Q: Which surface of the target does the binder cover? The target is a bacterial histidine kinase dimerization/phospho-acceptor domain-containing protein, and the binder is an 83-residue minibinder.

Target: IPDFASRHDEIGHLSGSLREMTKALYSRIEAIESFAADVAHELKNPLTSLRSAVETLPRAKSDESRGRLLEVIQHDVRRLDRLISDISDASRLDA

Starting binder: SSALLAEYRRAVRNGEDPKDAALRIIDEALAEVGMSDEMVALHEKFRRYIENNDGMDEDDPDNGVIIYLVQIEAIAEDEAASQ

This is the structural model for those sequences.
Amino acid sequence: IPDFASRHDEIGHLSGSLREMTKALYSRIEAIESFAADVAHELKNPLTSLRSAVETLPRAKSDESRGRLLEVIQHDVRRLDRLISDISDASRLDA
Amino acid sequence: SSALLAEYRRAVRNGEDPKDAALRIIDEALAEVGMSDEMVALHEKFRRYIENNDGMDEDDPDNGVIIYLVQIEAIAEDEAASQ
Repeated sequence: IPDFASRHDEIGHLSGSLREMTKALYSRIEAIESFAADVAHELKNPLTSLRSAVETLPRAKSDESRGRLLEVIQHDVRRLDRLISDISDASRLDA
Repeated sequence: SSALLAEYRRAVRNGEDPKDAALRIIDEALAEVGMSDEMVALHEKFRRYIENNDGMDEDDPDNGVIIYLVQIEAIAEDEAASQ
């Protein structure tokens, strides 16, 4: 004959465990959303710099000024590469 | 070669704070060239960029300074050609 008190304790434990799992899932969803917002913000800065350098390039009056802007553009691309790699590492799941 | 960029890089290499060096060098350049409406607008945009770190690479702050120095050079040359 099942022990009703033991069954109530087991149901209470299962309900608590499900509640904790649900809370953990929502917390992870919120962390993912916050991470995505942070990523978008961090990418905006080098993209703004890159856009400004590309827009300035036709106004450059000398080969030297064009060369310096191209160096800025290359730097911004490398910074984006670093950020993308960091984002990939942060989201990577071990096999 | 851009004398302003060389001066900025020298100042930073010698230990001047990058934001302070950039503001000083731009202010000095604008005093020499004059304050046309376009130059005033550029100066205000640059000060906001420096103050807000908007688009600035904290590991290499030169990117924004280079862009603004080339813009100053271009405006000055355009205005000289118009006169």

A: It covers a helical face and an adjoining loop, mainly with its fourth helix. Target A53, L69 and V72 offer nonpolar surface, flanked by R59 and K61 at one end and H75 and R79 at the other. All structures and effects on binding here are computed predictions, not measurements.

Q: Is swapping in D57L, D62E and A74I favourable? Binder loop residue D57 hydrogen-bonds to target H75 and salt-bridges R79. On helix 4, D62 has no steady contact and A74 rests against target R59.

A: Favourable, by prediction, so this variant becomes the parent for further swaps. I74 reaches target R59 and A60, while L57 and E62 make no lasting contact. The pose shifts, and binder E38 loses its salt bridge to R59. The added nonpolar surface may help, but no swap is isolated.

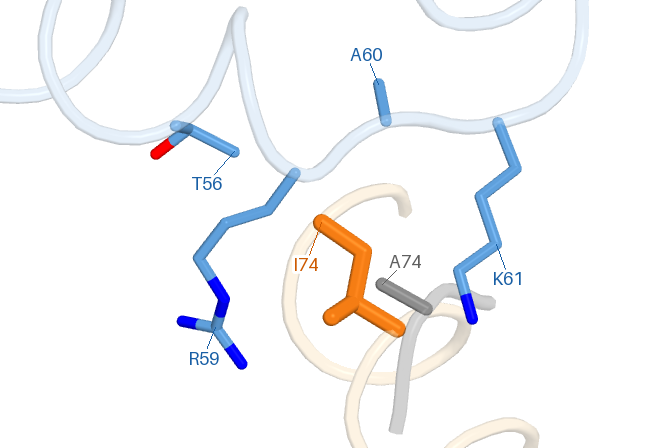
A74I beside target T56, R59, A60 and K61, with the old side chain gray, the new orange and target residues blue. Only one of the repeated predictions is pictured each time, with dashes for its possible hydrogen bonds; the text follows the consensus of the predictions, so the two can differ.

Q: What would you expect from I74T with D78Y? I74 touches target R59 and A60, and D78, on the same helix, salt-bridges R59 and K61.

A: Expect much weaker binding. No reliable pose emerges; losing nonpolar contact and charge pairing together may be responsible.

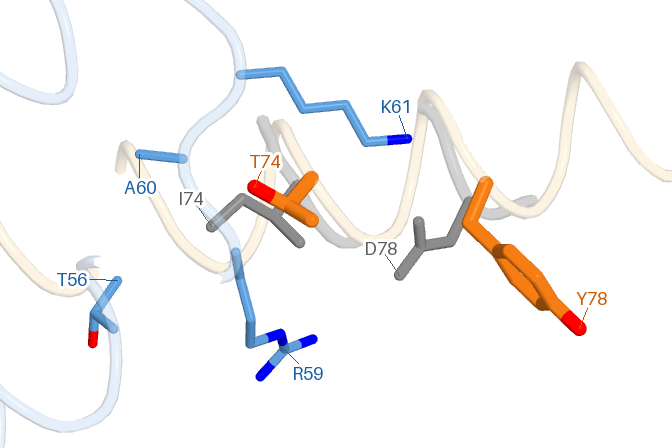
I74T and D78Y near target T56, R59, A60 and K61.

Q: How do G55P and Q71L alter the interaction? Loop residue G55 has no steady partner, while Q71 on helix 4 hydrogen-bonds to target S52 and T56.

A: The predicted interaction is greatly diminished, and the binder's placement is uncertain. Leucine cannot make those hydrogen bonds, though proline might also strain the loop.

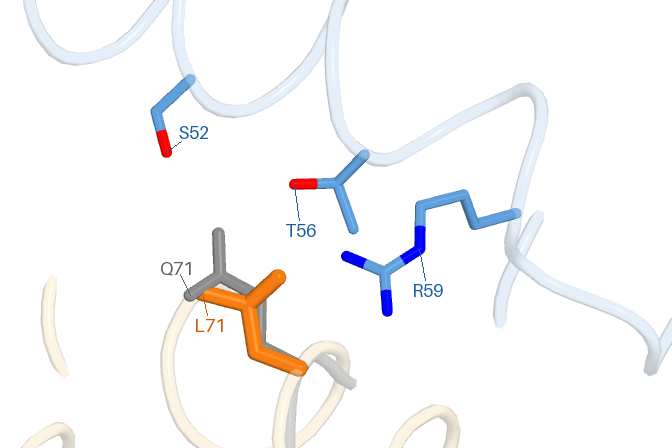
Q71L overlaid on the parent's pose, with target S52, T56 and R59.

Q: Should Q71L be avoided when paired with M56E? Binder M56, in the loop, only grazes target N45.

A: Yes, predicted binding drops sharply, again without a dependable pose. The shared Q71L is the natural suspect, although it never appears alone.

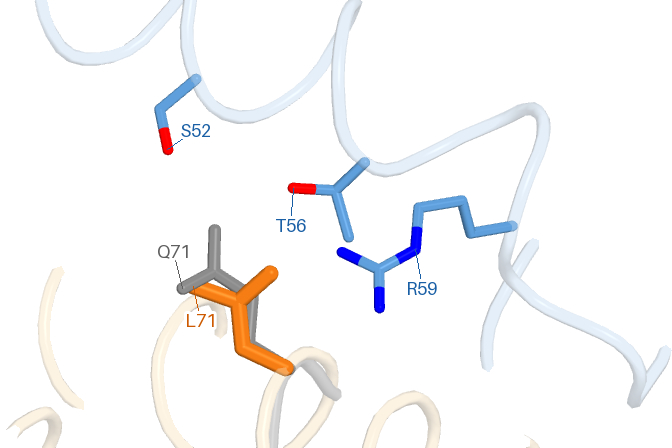
Q71L near target S52, T56 and R59, in the parent's pose.

Q: Do N63V and V70H weaken the interaction? On helix 4, N63 touches target V72 and hydrogen-bonds to H75 and D76; V70 lies against target S65 and L69.

A: Yes, the modelled interaction weakens severely, leaving no clear pose. Valine gives up the hydrogen bonds, and histidine may be too bulky for its site.

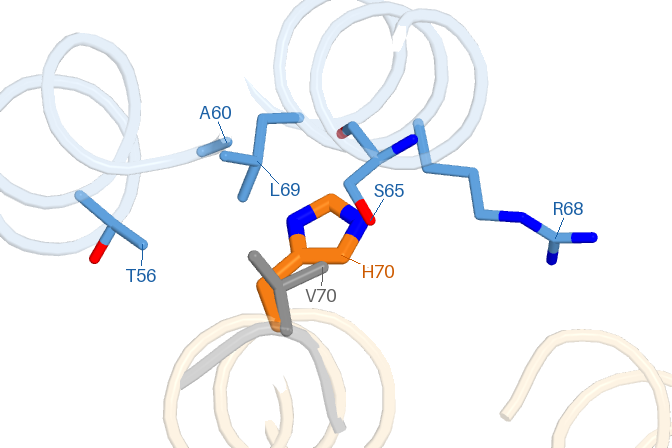
V70H overlaid on the parent's pose, among target T56, S65 and L69.

Q: Briefly, what is the expected effect of E73T? E73, on helix 4, hydrogen-bonds to target S65.

A: It is expected to diminish binding greatly. The pose is unresolved, so a shorter reach or the lost negative charge are only possible reasons.

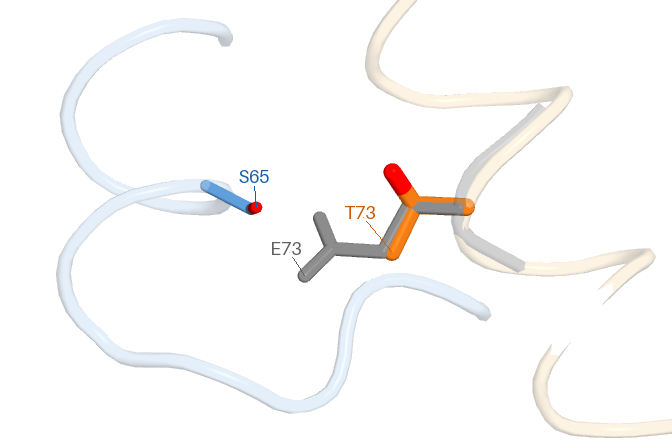
E73T beside target S65, in the parent's pose.

Q: Are S2R, V70F and I74W favourable together? S2, on helix 1, brushes target E64 and R68. V70 meets target S65 and L69, and I74 meets R59 and A60.

A: Strongly unfavourable, by prediction, with no trustworthy pose. Two large rings a helical turn apart could crowd the interface, and the arginine might repel target R68.

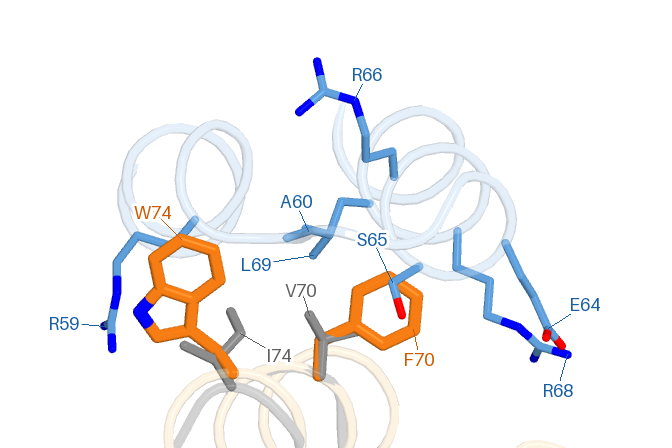
I74W and V70F overlaid on the parent's pose, near target R59, A60, S65 and L69.

Q: What would you expect from I74L alone, at that contact with target R59 and A60?

A: Expect weaker binding. L74 keeps R59 but misses A60, and binder E73 loses its hydrogen bond to target S65. Since the two side chains are isomers, shape seems to matter here.

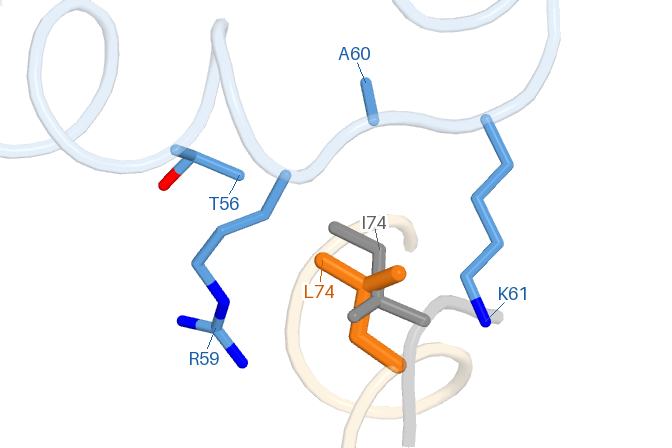
I74L with target T56, R59, A60 and K61.

Q: How does E77Q alter the interaction? E77, on helix 4, only skims target K61.

A: The predicted interaction is greatly diminished, with no settled pose. So faint a contact hardly explains that, though longer-range attraction to target R59 and K61 may matter.

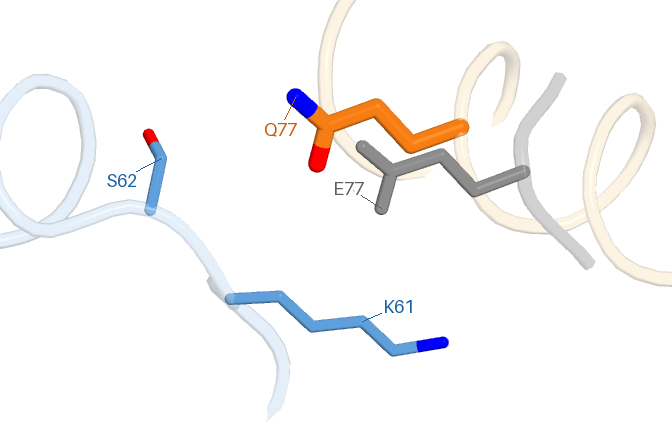
E77Q near target K61 and S62, in the parent's pose.

Q: Should the combination G55S, N63V and I74Y be avoided? G55 has no steady partner, N63 engages target V72, H75 and D76, and I74 touches target R59 and A60.

A: Yes, predicted binding falls steeply, and the arrangement is uncertain. Lost hydrogen bonds at binder position 63 or an oversized ring at 74 could each contribute.

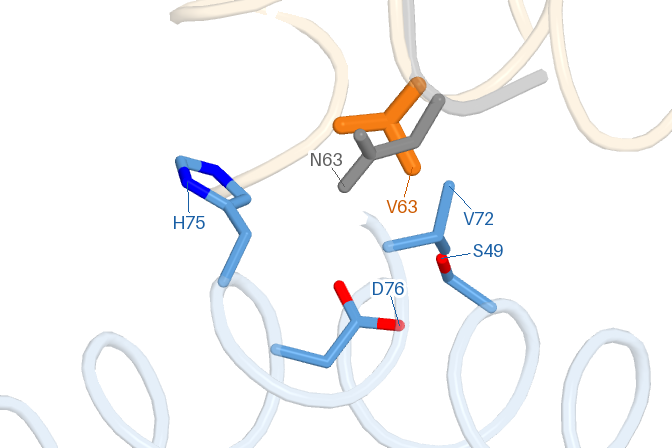
N63V among target S49, V72, H75 and D76.

Q: Do N63Y, Q71L and E73L weaken the interaction? The old residues hydrogen-bond to the target: N63 to H75 and D76, Q71 to S52 and T56, and E73 to S65.

A: Yes, the computed interaction is far weaker, with no convincing pose. Replacing three polar partners at once probably leaves the target's polar groups poorly matched.

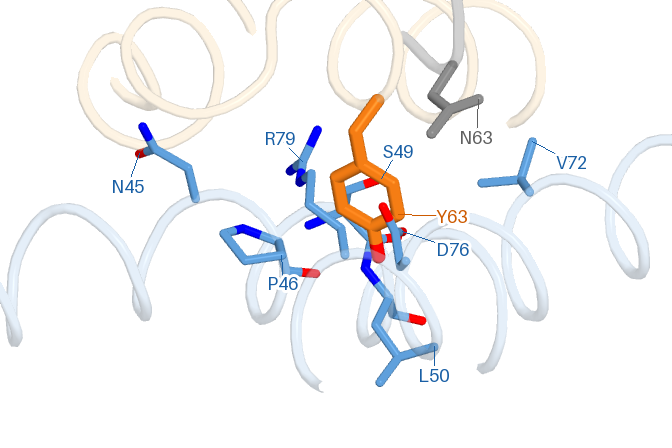
N63Y overlaid on the parent's pose, near target S49, V72, D76 and R79.

Q: In short, what is the expected effect of G55D, at the loop glycine with no steady contact?

A: It is expected to enhance binding, and this variant becomes the parent. D55 has no steady contact either. Elsewhere, binder E77 settles against target K61, and Q71 loses its packing against target T56. These contacts do not clearly explain the gain.

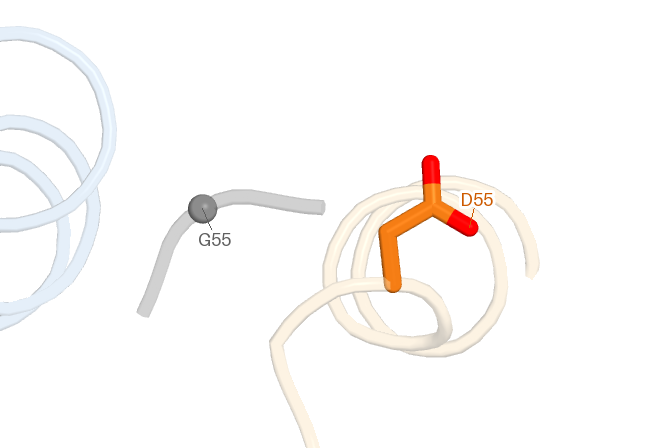
G55D with the old binder overlaid on the new pose, and no target residue close enough to draw.

Q: Is D78E favourable? D78 forms salt bridges with target R59 and K61.

A: It looks neutral in the prediction, so the parent keeps D78. E78 pairs only with R59, while other contacts come and go. Keeping the negative charge may be enough.

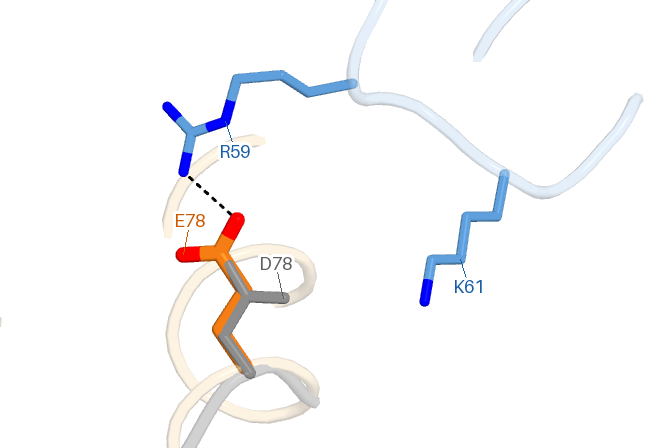
D78E beside target R59 and K61.

Q: What would you expect from G64A with V70A? G64, within helix 4, has no steady contact, while V70 now touches target T56, S65 and L69.

A: Expect stronger binding; both swaps pass into the parent. A70 touches only L69, and A64 has no steady partner. Binder Y49 gains contact with target T48, and binder D59 hydrogen-bonds to H75, although the E73 bond to target S65 goes. A smaller residue at 70 may let the helix reseat, or alanine at 64 may stabilise it.

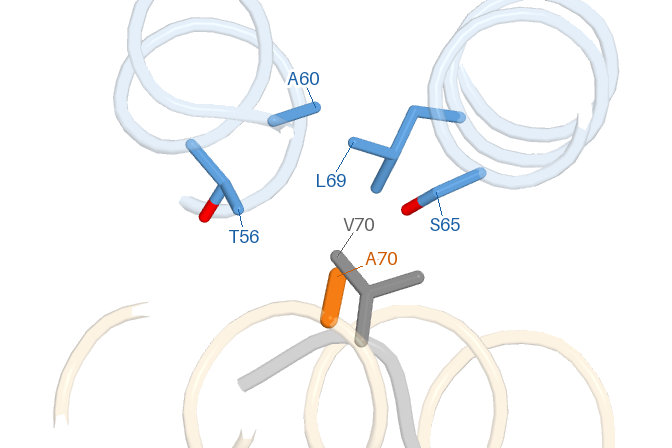
V70A among target T56, A60, S65 and L69.

Q: How do D60G, A70V and E77K alter the interaction? On helix 4, D60 salt-bridges target R79, A70 touches target L69, and E77 now salt-bridges target K61.

A: The modelled interaction is greatly diminished. G60 only grazes target H75, and K77 touches K61 without a salt bridge. V70 regains target T56 and S65, so the lost charge pairs plausibly outweigh any added packing.

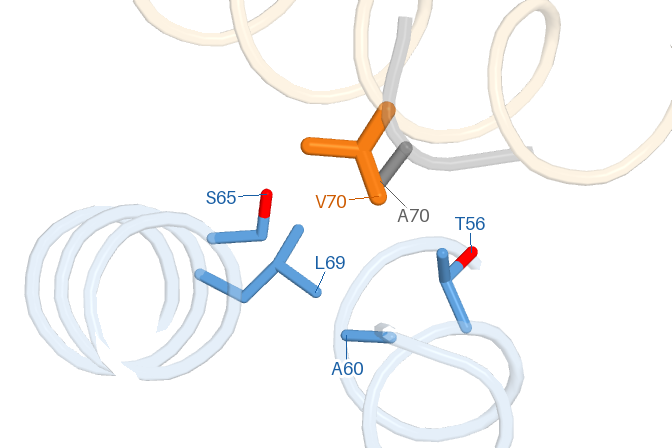
A70V among target T56, A60, S65 and L69.

Q: Should N63H with E73R and E77M be avoided? N63 touches target V72 and hydrogen-bonds to H75, E73 brushes target S65, and E77 pairs with target K61.

A: Yes, predicted binding drops heavily, with no reliable pose. Removing two acids and adding arginine near a basic patch probably hurts, and histidine may fit poorly.

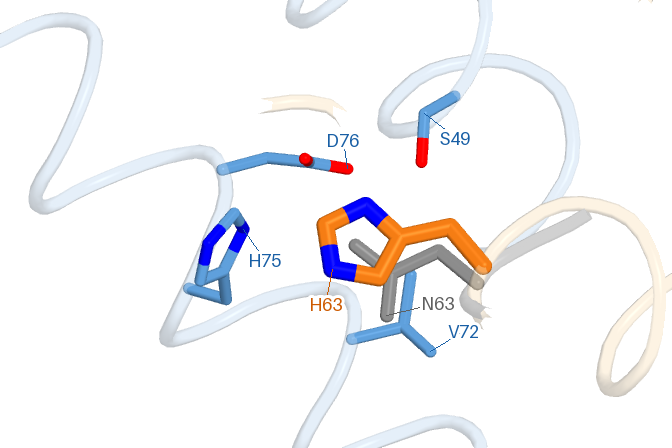
N63H overlaid on the parent's pose, with target S49, V72, H75 and D76.

Q: Which design is best overall?

A: The one carrying G55D, D57L, D62E, G64A, V70A and A74I. It is predicted to bind far better than the start, with a confidently modelled interface.

Final binder: SSALLAEYRRAVRNGEDPKDAALRIIDEALAEVGMSDEMVALHEKFRRYIENNDDMLEDDPENAVIIYLAQIEIIAEDEAASQ

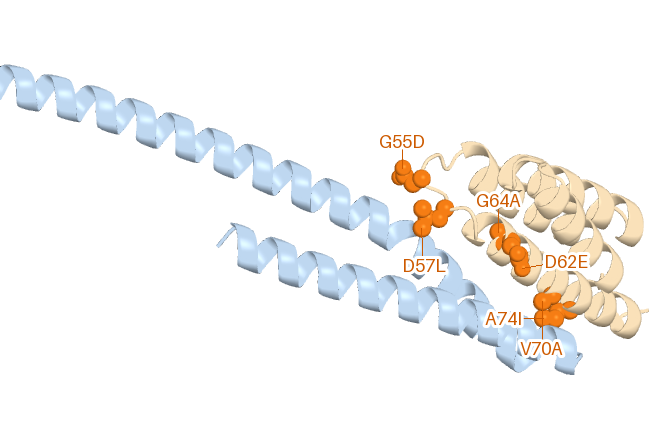
The final complex, with the target pale blue, the binder pale orange and side chains that differ from the start as orange spheres.

Q: What does this target want from a binder?

A: The predictions favour a helix with a nonpolar centre: I66 against target R68 and V72, I67 against target S49, S52 and A53, a small residue at 70 against L69, and isoleucine rather than leucine at 74. Polar partners accompany it, N63 for target H75 and Q71 for target S52 and T56.

They also favour acids at both ends, with D60 facing target R79, and E77 and D78 facing target K61 and R59. Glutamate is preferred at 73 despite its faint contact, and aspartate at 55, which hydrogen-bonds to target H41 in the final model.

They disfavour removing the acids at 73 and 77. Rings at 70 or 74 and replacements for N63 or Q71 also look worth avoiding, though that evidence comes only from combined swaps.